# Reading a designed interface on LolB, one step at a time

The binder covers a patch of its target where strands meet loops, a surface that mixes greasy residues with positively charged arginines. The target is LolB, the outer membrane lipoprotein insertase, from an unclassified Acidovorax; LolB proteins help place lipoproteins in the outer membrane. All structures and binding outcomes below were computed by a structure prediction model, not measured in a laboratory.

Target sequence: MSPWNRRALCQAGLYALSSVWLVGCAQPQSRSAHTPSTGPWSGRIHLRVDDPDAPRSFAALFDLQGSADNGRLELSTPLGTLLARLQWSVGEASIETAQERRSAATLSALLREVTGEALPIDALFDWLSGVPTLAGGWQADLQQLDEGRLSATRTQPPPAAMLRILLNP

Starting binder sequence: NEMEELVKKIKEYGVDDIPYEDEGGVGSLFFDLISAAEAYILKKAKEKDSEKLKKLKDYYQEALVNYADGDNEDALYYLEKFIEVA

Folding the sequences together gives this model.
């Protein structure tokens, strides 16, 4: 059996998928095309809250995977020090830091503790998938997503907040 | 010192309009520089120089914010300020 046939079988996976489409097995991506991407994504995150009485800013490296209902987010420094590891599933969220590991009922409370604001994590998965979902006053700008840049702003309710993500290439 | 050599290399590369796909270029130098600044802070925390440490942490935080935004000119500015205090 020549290497051409093995490479043709790999490329013919595309041809066989074309032929198999006649079999009626939906291309899994076709059936799951309505499912947001699960990552992974990694890069840099900057969250700024423009509270005139208590301005705050958070910047870190991040690794994100999963979905709004079941996933994980790791936040670290450039040197690799763990700032937080968040994990969630339906009805449960947990956080691990250098000092503690504990559970909570909501991911939003844990995100507010770590980053200074409850990131709209449901919408974030949509935004990273190229869908500019509106959420809780947040609006995303996905115009530079192909260049690995995502921004979102919330002007209402106050205080104003800004999120920026720069994806690793 | 190591950080000053990294700044020199970054300036020779140029900080404007770096292509997103430039993993082995100036992006790597910035990562090395911001990481070195963090390591210096951890070392200084052990030495209990609280006034100098506060200045270093403030400059590092400004640099990290601009690094996270991909604003290379401002990230470098604050890293140079960090080095002046270090």
């Amino acid at each position: 059996m020549s290497p051409w046939n093995r490479r043709a079988l790999c490329q013919a996976g595309l041809y066989a998928l074309s032929s198999v489409w006649l079999v009626g097995c939906a291309q899994p991506q076709s059936r799951s095309a309505h499912t947001p991407s699960t990552g992974p994504w990694s890069g840099r995150i900057h969250l700024r809250v423009d509270d005139p009485d208590a301005p705050r800013s958070f910047a870190a490296l991040f690794d994100l995977q999963g979905s709004a209902d079941n996933g994980r987010l790791e936040l670290s420094t450039p040197l690799g020090t763990l700032l937080a590891r968040l994990q969630w599933s339906v009805g449960e969220a947990s956080i691990e830091t250098a000092q503690e590991r504990r559970s909570a009922a909501t991911l939003s409370a844990l995100l507010r503790e770590v980053t200074g604001e409850a990131l709209p994590i449901d919408a974030l998965f949509d935004w990273l998938s190229g869908v500019p979902t509106l959420a809780g006053g947040w609006q995303a700008d996905l115009q530079q997503l192909d260049e690995g840049r995502l921004s979102a702003t919330r002007t209402q309710p106050p205080p104003a907040a800004m999120l920026r993500i720069l994806l690793n290439p | 010192n190591e950080m000053e050599e990294l700044v020199k290399k970054i300036k020779e590369y140029g900080v404007d309009d770096i292509p997103y796909e430039d993993e082995g270029g100036v992006g790597s130098l910035f990562f090395d520089l911001i990481s070195a600044a963090e390591a210096y802070i951890l070392k200084k925390a052990k030495e209990k120089d609280s006034e100098k440490l506060k200045k270093l942490k403030d400059y590092y935080q400004e640099a990290l914010v601009n690094y996270a935004d991909g604003d290379n000119e401002d990230a470098l500015y604050y890293l140079e300020k960090f080095i002046e205090v270090a």

In the starting model, helices 2 and 3 of the binder lay against the target. On helix 2, binder Y20 covered target L166, L167, N168 and P169, F31 and I34 met P78, A39 met L79, and E38 hydrogen-bonded to T77 and the backbone of L79. On helix 3, L64 rested on A59 and P78, V65 and D69 on H46, and Y67 on R44. D69 also formed a salt bridge with R164.

Each step below changed the parent sequence, meaning the best design so far.

## Y20->F, F31->V, S35->N

These three helix 2 mutations touched one face of the binder. Y20 packed on L166, L167, N168 and P169, and its side chain hydrogen-bonded to the backbone of L167 and N168. F31 packed on P78, while S35 only grazed P78 and L79.

The trio was predicted to be severely damaging, so the parent sequence stayed. The model could no longer place the binder with confidence, leaving no new contacts to interpret. F lacks the hydroxyl of Y, but the loss cannot be assigned to any one mutation.

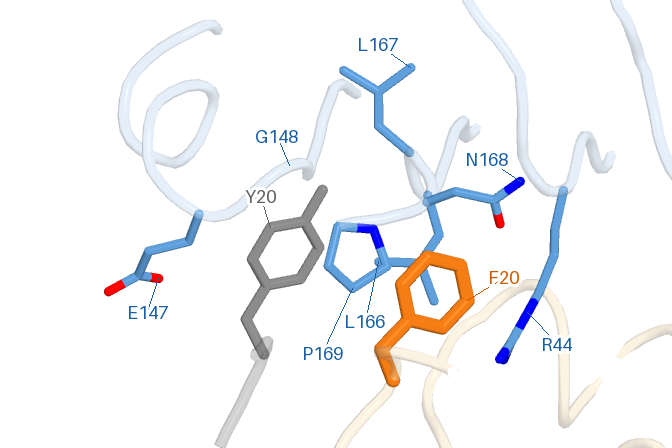
Close-up of Y20->F laid onto the earlier pose, with the old side chain gray, the new one orange and target residues including L166, L167, N168 and P169 blue. Each close-up shows one of several predicted models, with close polar atoms joined by dashes; the description keeps to bonds found in a majority of the models.

## Y60->M, Y67->N, D69->N

On helix 3, Y60 sat at the edge of P78. Y67 packed on R44 and hydrogen-bonded to it through its backbone. D69 contacted H46 and carried the salt bridge to R164.

This combination was expected to hurt binding badly, and it was not kept. The binder's placement became unreliable. One likely contributor is charge: N69 is neutral and cannot form a salt bridge with R164.

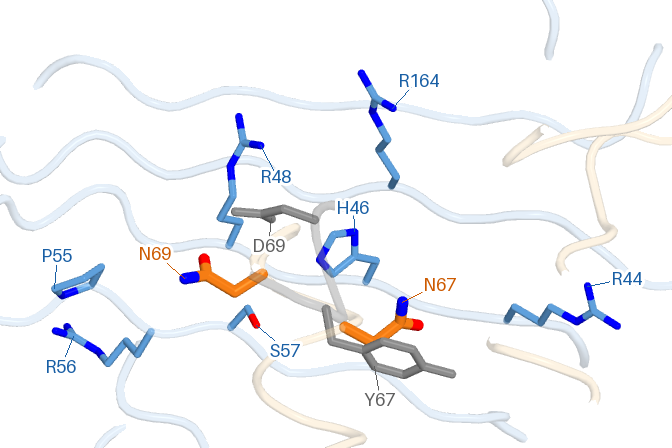
Close-up of Y67->N and D69->N, with target residues including R44, H46 and R164.

## Y20->S, E21->M, Q61->L

Y20 again had its broad contact with L166 through P169. Its neighbor E21 came near P169, and Q61 on helix 3 lay close to S57 and A59.

The mutated binder was predicted to bind far more weakly than the parent sequence, which remained in place. No dependable pose emerged. S is much smaller than Y, yet three simultaneous mutations leave the cause open.

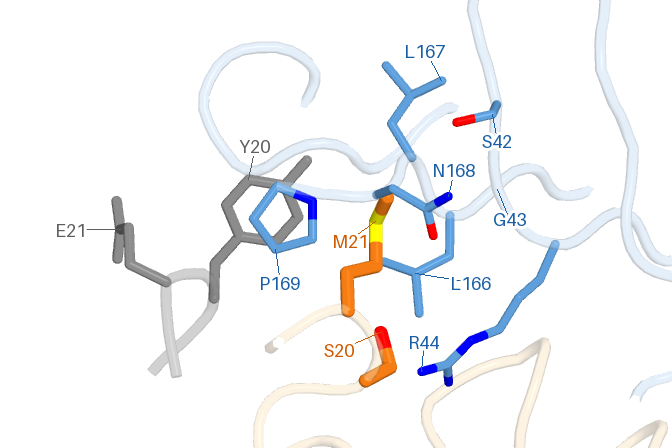
Close-up of Y20->S and E21->M laid onto the earlier pose, with target residues including L166, L167, N168 and P169.

## V26->L, V65->I, D69->K

V26 had no steady contact with the target. V65 packed on H46, and D69 held both H46 and R164.

Together the mutations were predicted to be very damaging and were dropped. Here the model moved the binder to a different pose: L26 now packed on R164, I165 and L166, with its backbone hydrogen-bonded to R44, I65 moved to Q99, and K69 came only near R56. Replacing a negative charge with a positive one beside R164 probably disfavored the original arrangement.

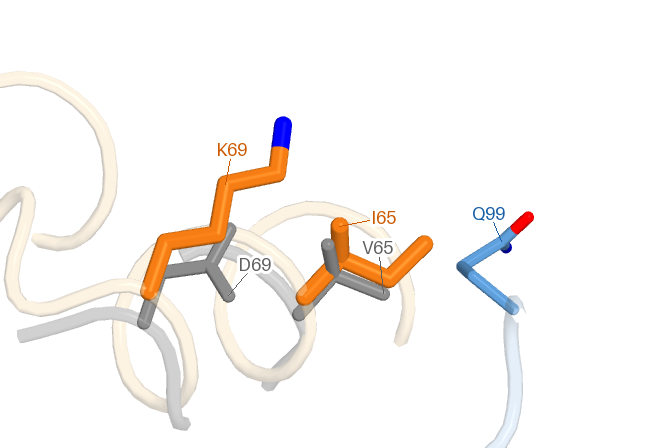
Close-up of V65->I and D69->K, with the old binder laid onto the new pose and target residue Q99 shown.

## G27->A, K48->G, Y67->W

G27 on helix 2 and K48 in a loop made no steady target contacts. Y67 packed on R44, with its backbone hydrogen-bonded there too.

This version was predicted to bind more tightly, and it became the new parent sequence. A27 and G48 still touched nothing on the target. W67 kept both interactions with R44 and added L61 and P78. Nearby, F31 gained L61, while the side chains of S35 and Q61 hydrogen-bonded to the backbones of P78 and S57. The larger aromatic surface of W likely helped, although the two distant mutations cannot be excluded.

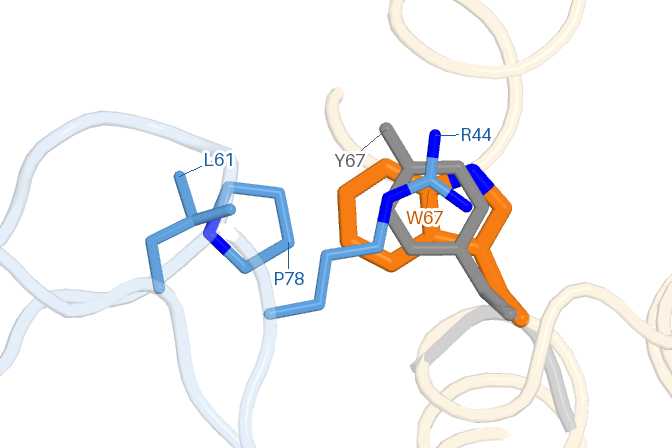
Close-up of Y67->W, with target residues R44, L61 and P78.

## E21->S, A39->V, L64->Y

E21 now had no steady contact. A39 packed on L79, and L64 packed on A59 and P78.

The set was predicted to be strongly damaging, and the parent sequence was retained. Its binding pose could not be settled. Y64 brings a polar hydroxyl to a greasy spot, which may have been unfavorable, but V39 also changed the packing surface and the two effects were not separated.

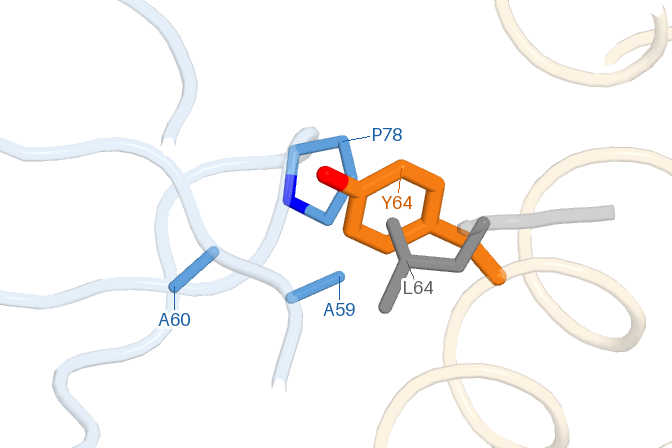
Close-up of L64->Y, with target residues A59, A60 and P78.

## L42->S, Q61->R, D69->R

L42 reached only the edge of L79. Q61 hydrogen-bonded to the backbone of S57, and D69 kept its contacts with H46 and R164.

A large loss of predicted binding followed, so these mutations went no further. The model gave no clear placement. R69 would put positive charge near R164, a plausible source of repulsion, though it was not tested alone.

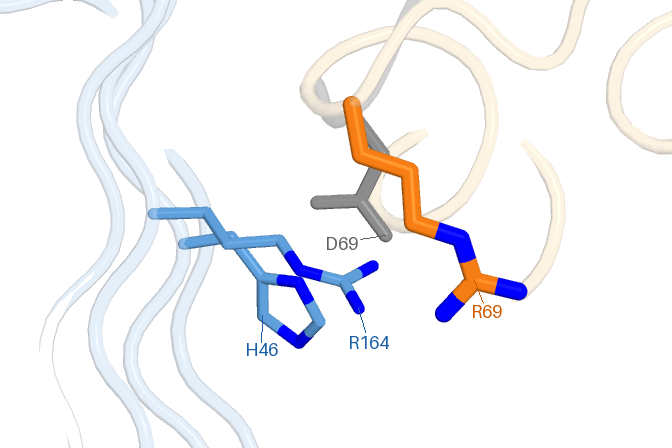
Close-up of D69->R laid onto the earlier pose, with target residues H46 and R164.

## G24->K, A68->V, E73->K

Neither G24 on helix 2 nor E73 on helix 4 had a steady target contact. A68 lay lightly against R44, I45, H46, A59 and L166.

The three were predicted to be tolerated, with essentially no change, and the parent sequence was kept. V68 packed more fully on R44, I45, H46 and A59, and Y20 gained E147 and G148. However, Q61 lost its hydrogen bond to S57 and W67 lost P78. These gains and losses may have offset each other.

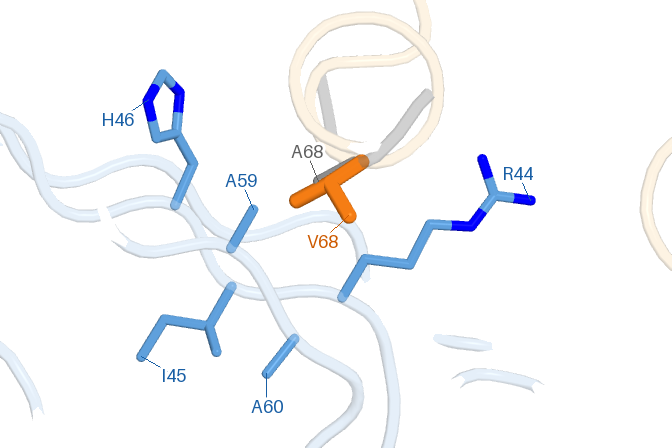
Close-up of A68->V, with target residues R44, I45, H46, A59 and A60.

## Y20->G, E21->D, I34->V

In the current parent sequence, Y20 packed only on P169. E21 had no steady contact, and I34 packed on P78.

This trio was also predicted to be tolerated, about equal to the parent sequence, which was not replaced. G20 and D21 came only near P169, V34 still packed on P78, and S35 lost its hydrogen bond to P78. V is greasy like I, which may explain why that contact persisted. The result also cautions against blaming the earlier failures on Y20 alone.

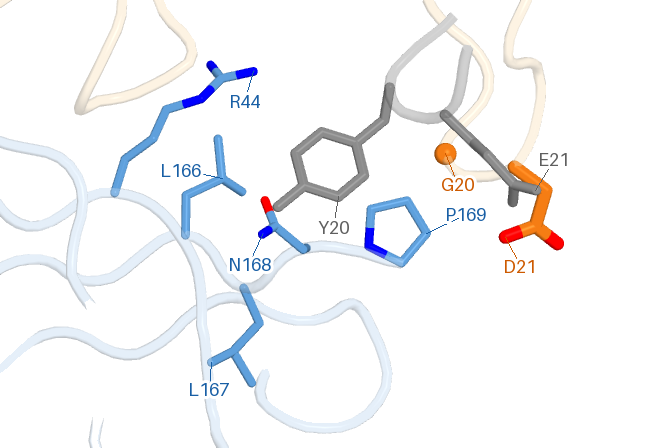
Close-up of Y20->G and E21->D, with target residues including L166, L167, N168 and P169.

## F31->K, L64->F, V65->N

F31 packed on L61 and P78, L64 on A59 and P78, and V65 on H46.

The combination was predicted to be advantageous and became the new parent sequence. The pose shifted. K31 still packed on L61 and P78, F64 spread across A59, A60, T77 and P78, and N65 kept H46 while hydrogen-bonding to S57. Elsewhere, E23 formed a salt bridge with R149, Y20 gained E147 and S35 packed on P78; Q61 lost S57, W67 lost P78, and D69 lost its backbone hydrogen bond to R149. The greater size of F probably favored the wider contact at 64, but the three mutations share the credit.

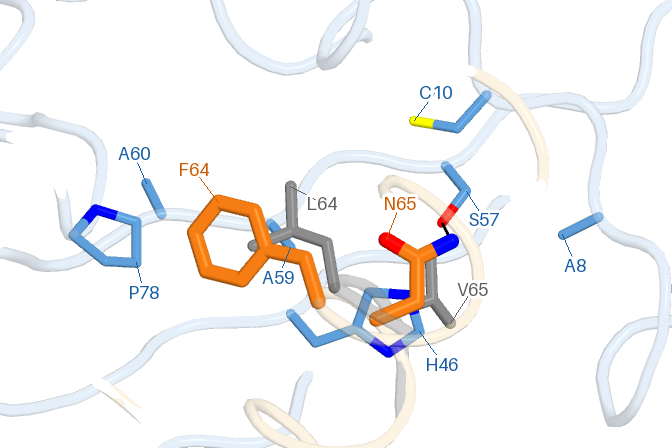
Close-up of L64->F and V65->N, with the old binder laid onto the new pose and target residues including H46, S57, A59, A60 and P78.

## E23->K, E38->D, D74->N

E23 held the new salt bridge with R149. E38 hydrogen-bonded to T77, T81 and the backbone of L79. D74 on helix 4 had no steady contact.

The mutated binder was predicted to bind more weakly, and the parent sequence stayed. K23 lost the salt bridge and came only near P169. D38 still packed on L79 but lost the hydrogen bonds, perhaps because its side chain is shorter. S35 also lost P78.

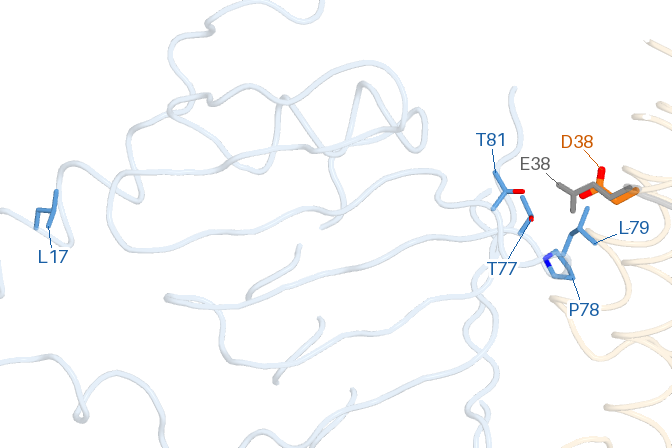
Close-up of E38->D, with target residues including T77, P78, L79 and T81.

## E38->M, W67->Y, D69->Q

E38 had its hydrogen bonds to T77, T81 and L79, W67 packed on R44 and L61, and D69 contacted H46, with its backbone hydrogen-bonded to R164.

This set was predicted to be highly damaging and was rejected. The binder had no convincing position on the target. Nonpolar M cannot replace the hydrogen bonds of E38, a likely but not isolated contributor.

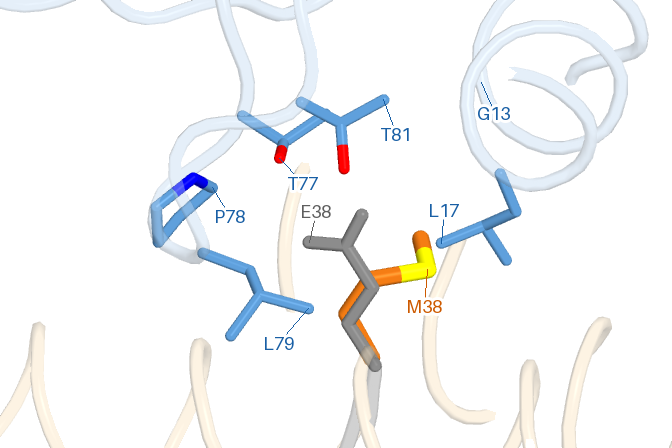
Close-up of E38->M laid onto the earlier pose, with target residues including T77, P78, L79 and T81.

## E23->R, L42->K, A68->L

E23 formed its salt bridge with R149, L42 skimmed L79, and A68 lay close to R44, I45, H46, A59, R164 and L166.

Binding was expected to suffer greatly, so the parent sequence was unchanged. R23 lost the salt bridge, as expected for a positive side chain facing R149, and lay only near E147. K42 gained a hydrogen bond to T81 and L68 packed on R44, H46 and A59, but Y20 lost E147 and P169, and K31 lost P78.

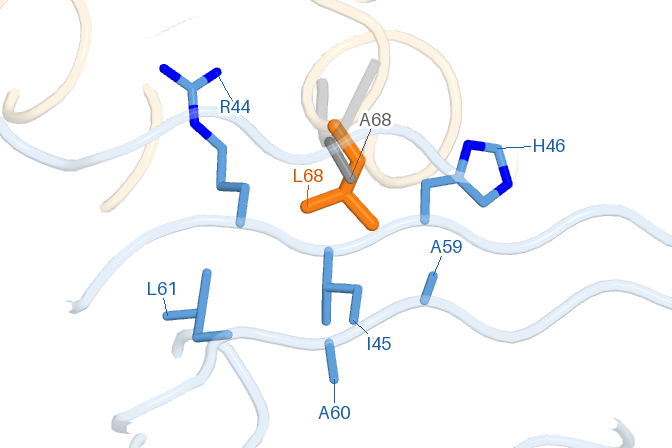
Close-up of A68->L, with target residues including R44, I45, H46, A59 and A60.

## I41->L, D58->V, N66->T

I41 on helix 2 and D58 and N66 on helix 3 all lacked steady target contacts.

Together they were predicted to be neutral, and the parent sequence was kept. None of the new residues gained a steady contact, which fits positions outside the interface.

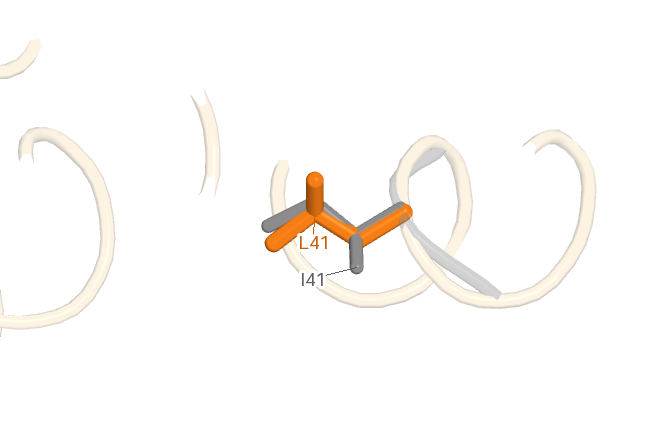
Close-up of I41->L, with the old binder laid onto the new pose and no target residue close enough to be drawn.

## F64->E, N65->W, D69->N

F64 covered A59, A60, T77 and P78. N65 packed on H46 and hydrogen-bonded to S57, beside D69 at H46.

The trio was predicted to be profoundly damaging and was discarded. No firm pose remained. Charged E64 probably suits the greasy surface around A59, A60 and P78 poorly, though all three positions had been in contact.

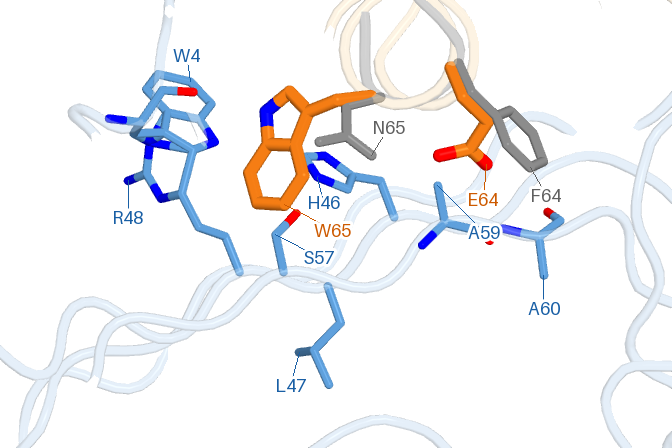
Close-up of F64->E and N65->W laid onto the earlier pose, with target residues including H46, S57, A59 and A60.

## S35->H, E62->Y, D69->L

S35 packed on P78 and L79, E62 had no steady contact, and D69 again held H46.

Predicted binding fell sharply, and the parent sequence stood. The model lost confidence in the placement. L69 has neither charge nor hydrogen-bonding groups in its side chain, a likely handicap beside H46, but H35 may also have contributed.

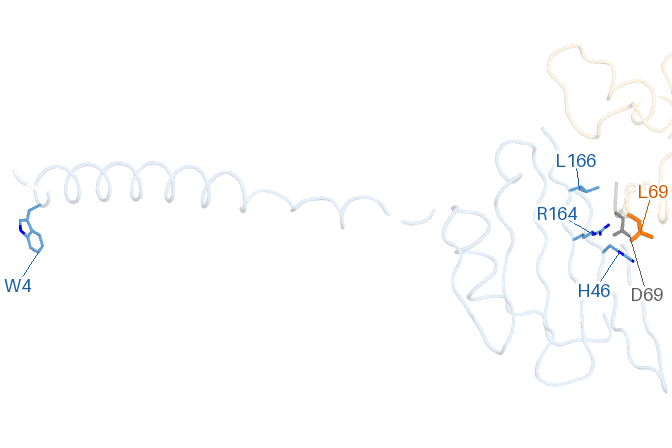
Close-up of D69->L, with target residues including H46, R164 and L166.

## The final design

The best design was the parent sequence set by F31->K, L64->F and V65->N, which also carried G27->A, K48->G and Y67->W. It was predicted to bind far more tightly than the starting design.

Final binder sequence: NEMEELVKKIKEYGVDDIPYEDEGGVASLFKDLISAAEAYILKKAKEGDSEKLKKLKDYYQEAFNNWADGDNEDALYYLEKFIEVA

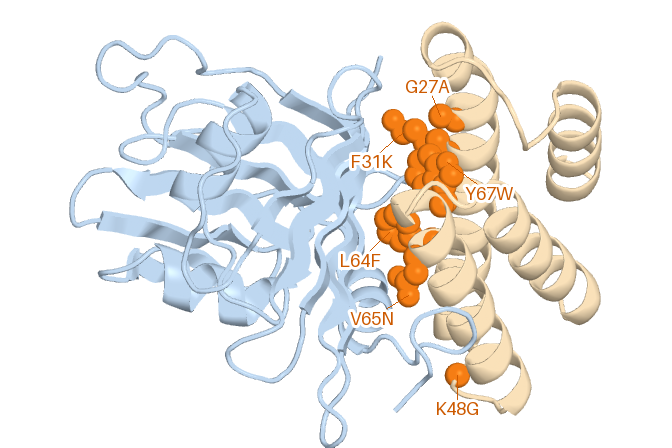
The whole final complex, with the target pale blue, the binder pale orange and the side chains that differ from the start shown as orange spheres.

## What this target wants from a binder

The predictions favor an acid at binder position 69, near target H46 and R164. N, K, R, Q and L all accompanied large losses there, though always alongside other mutations. They also favor E at 38, where D and M came with losses, and E at 23, where K and R gave up the salt bridge with R149.

Facing A59, A60 and P78, position 64 appears to want a greasy side chain: F was in the favored set, while Y and E were in damaging ones. W at 67 suits R44 and L61. N at 65 can serve H46 and S57, whereas I and W appeared in failed sets. K at 31 can still pack on L61 and P78, so that position need not be aromatic.

Position 20 is less certain, since F and S came with large losses but G was tolerated in a later parent sequence. The main things to avoid are losing the acid at 69, placing positive charge at 23 and putting charge at 64. Because mutations were tested in groups, these remain predicted preferences, best checked one at a time.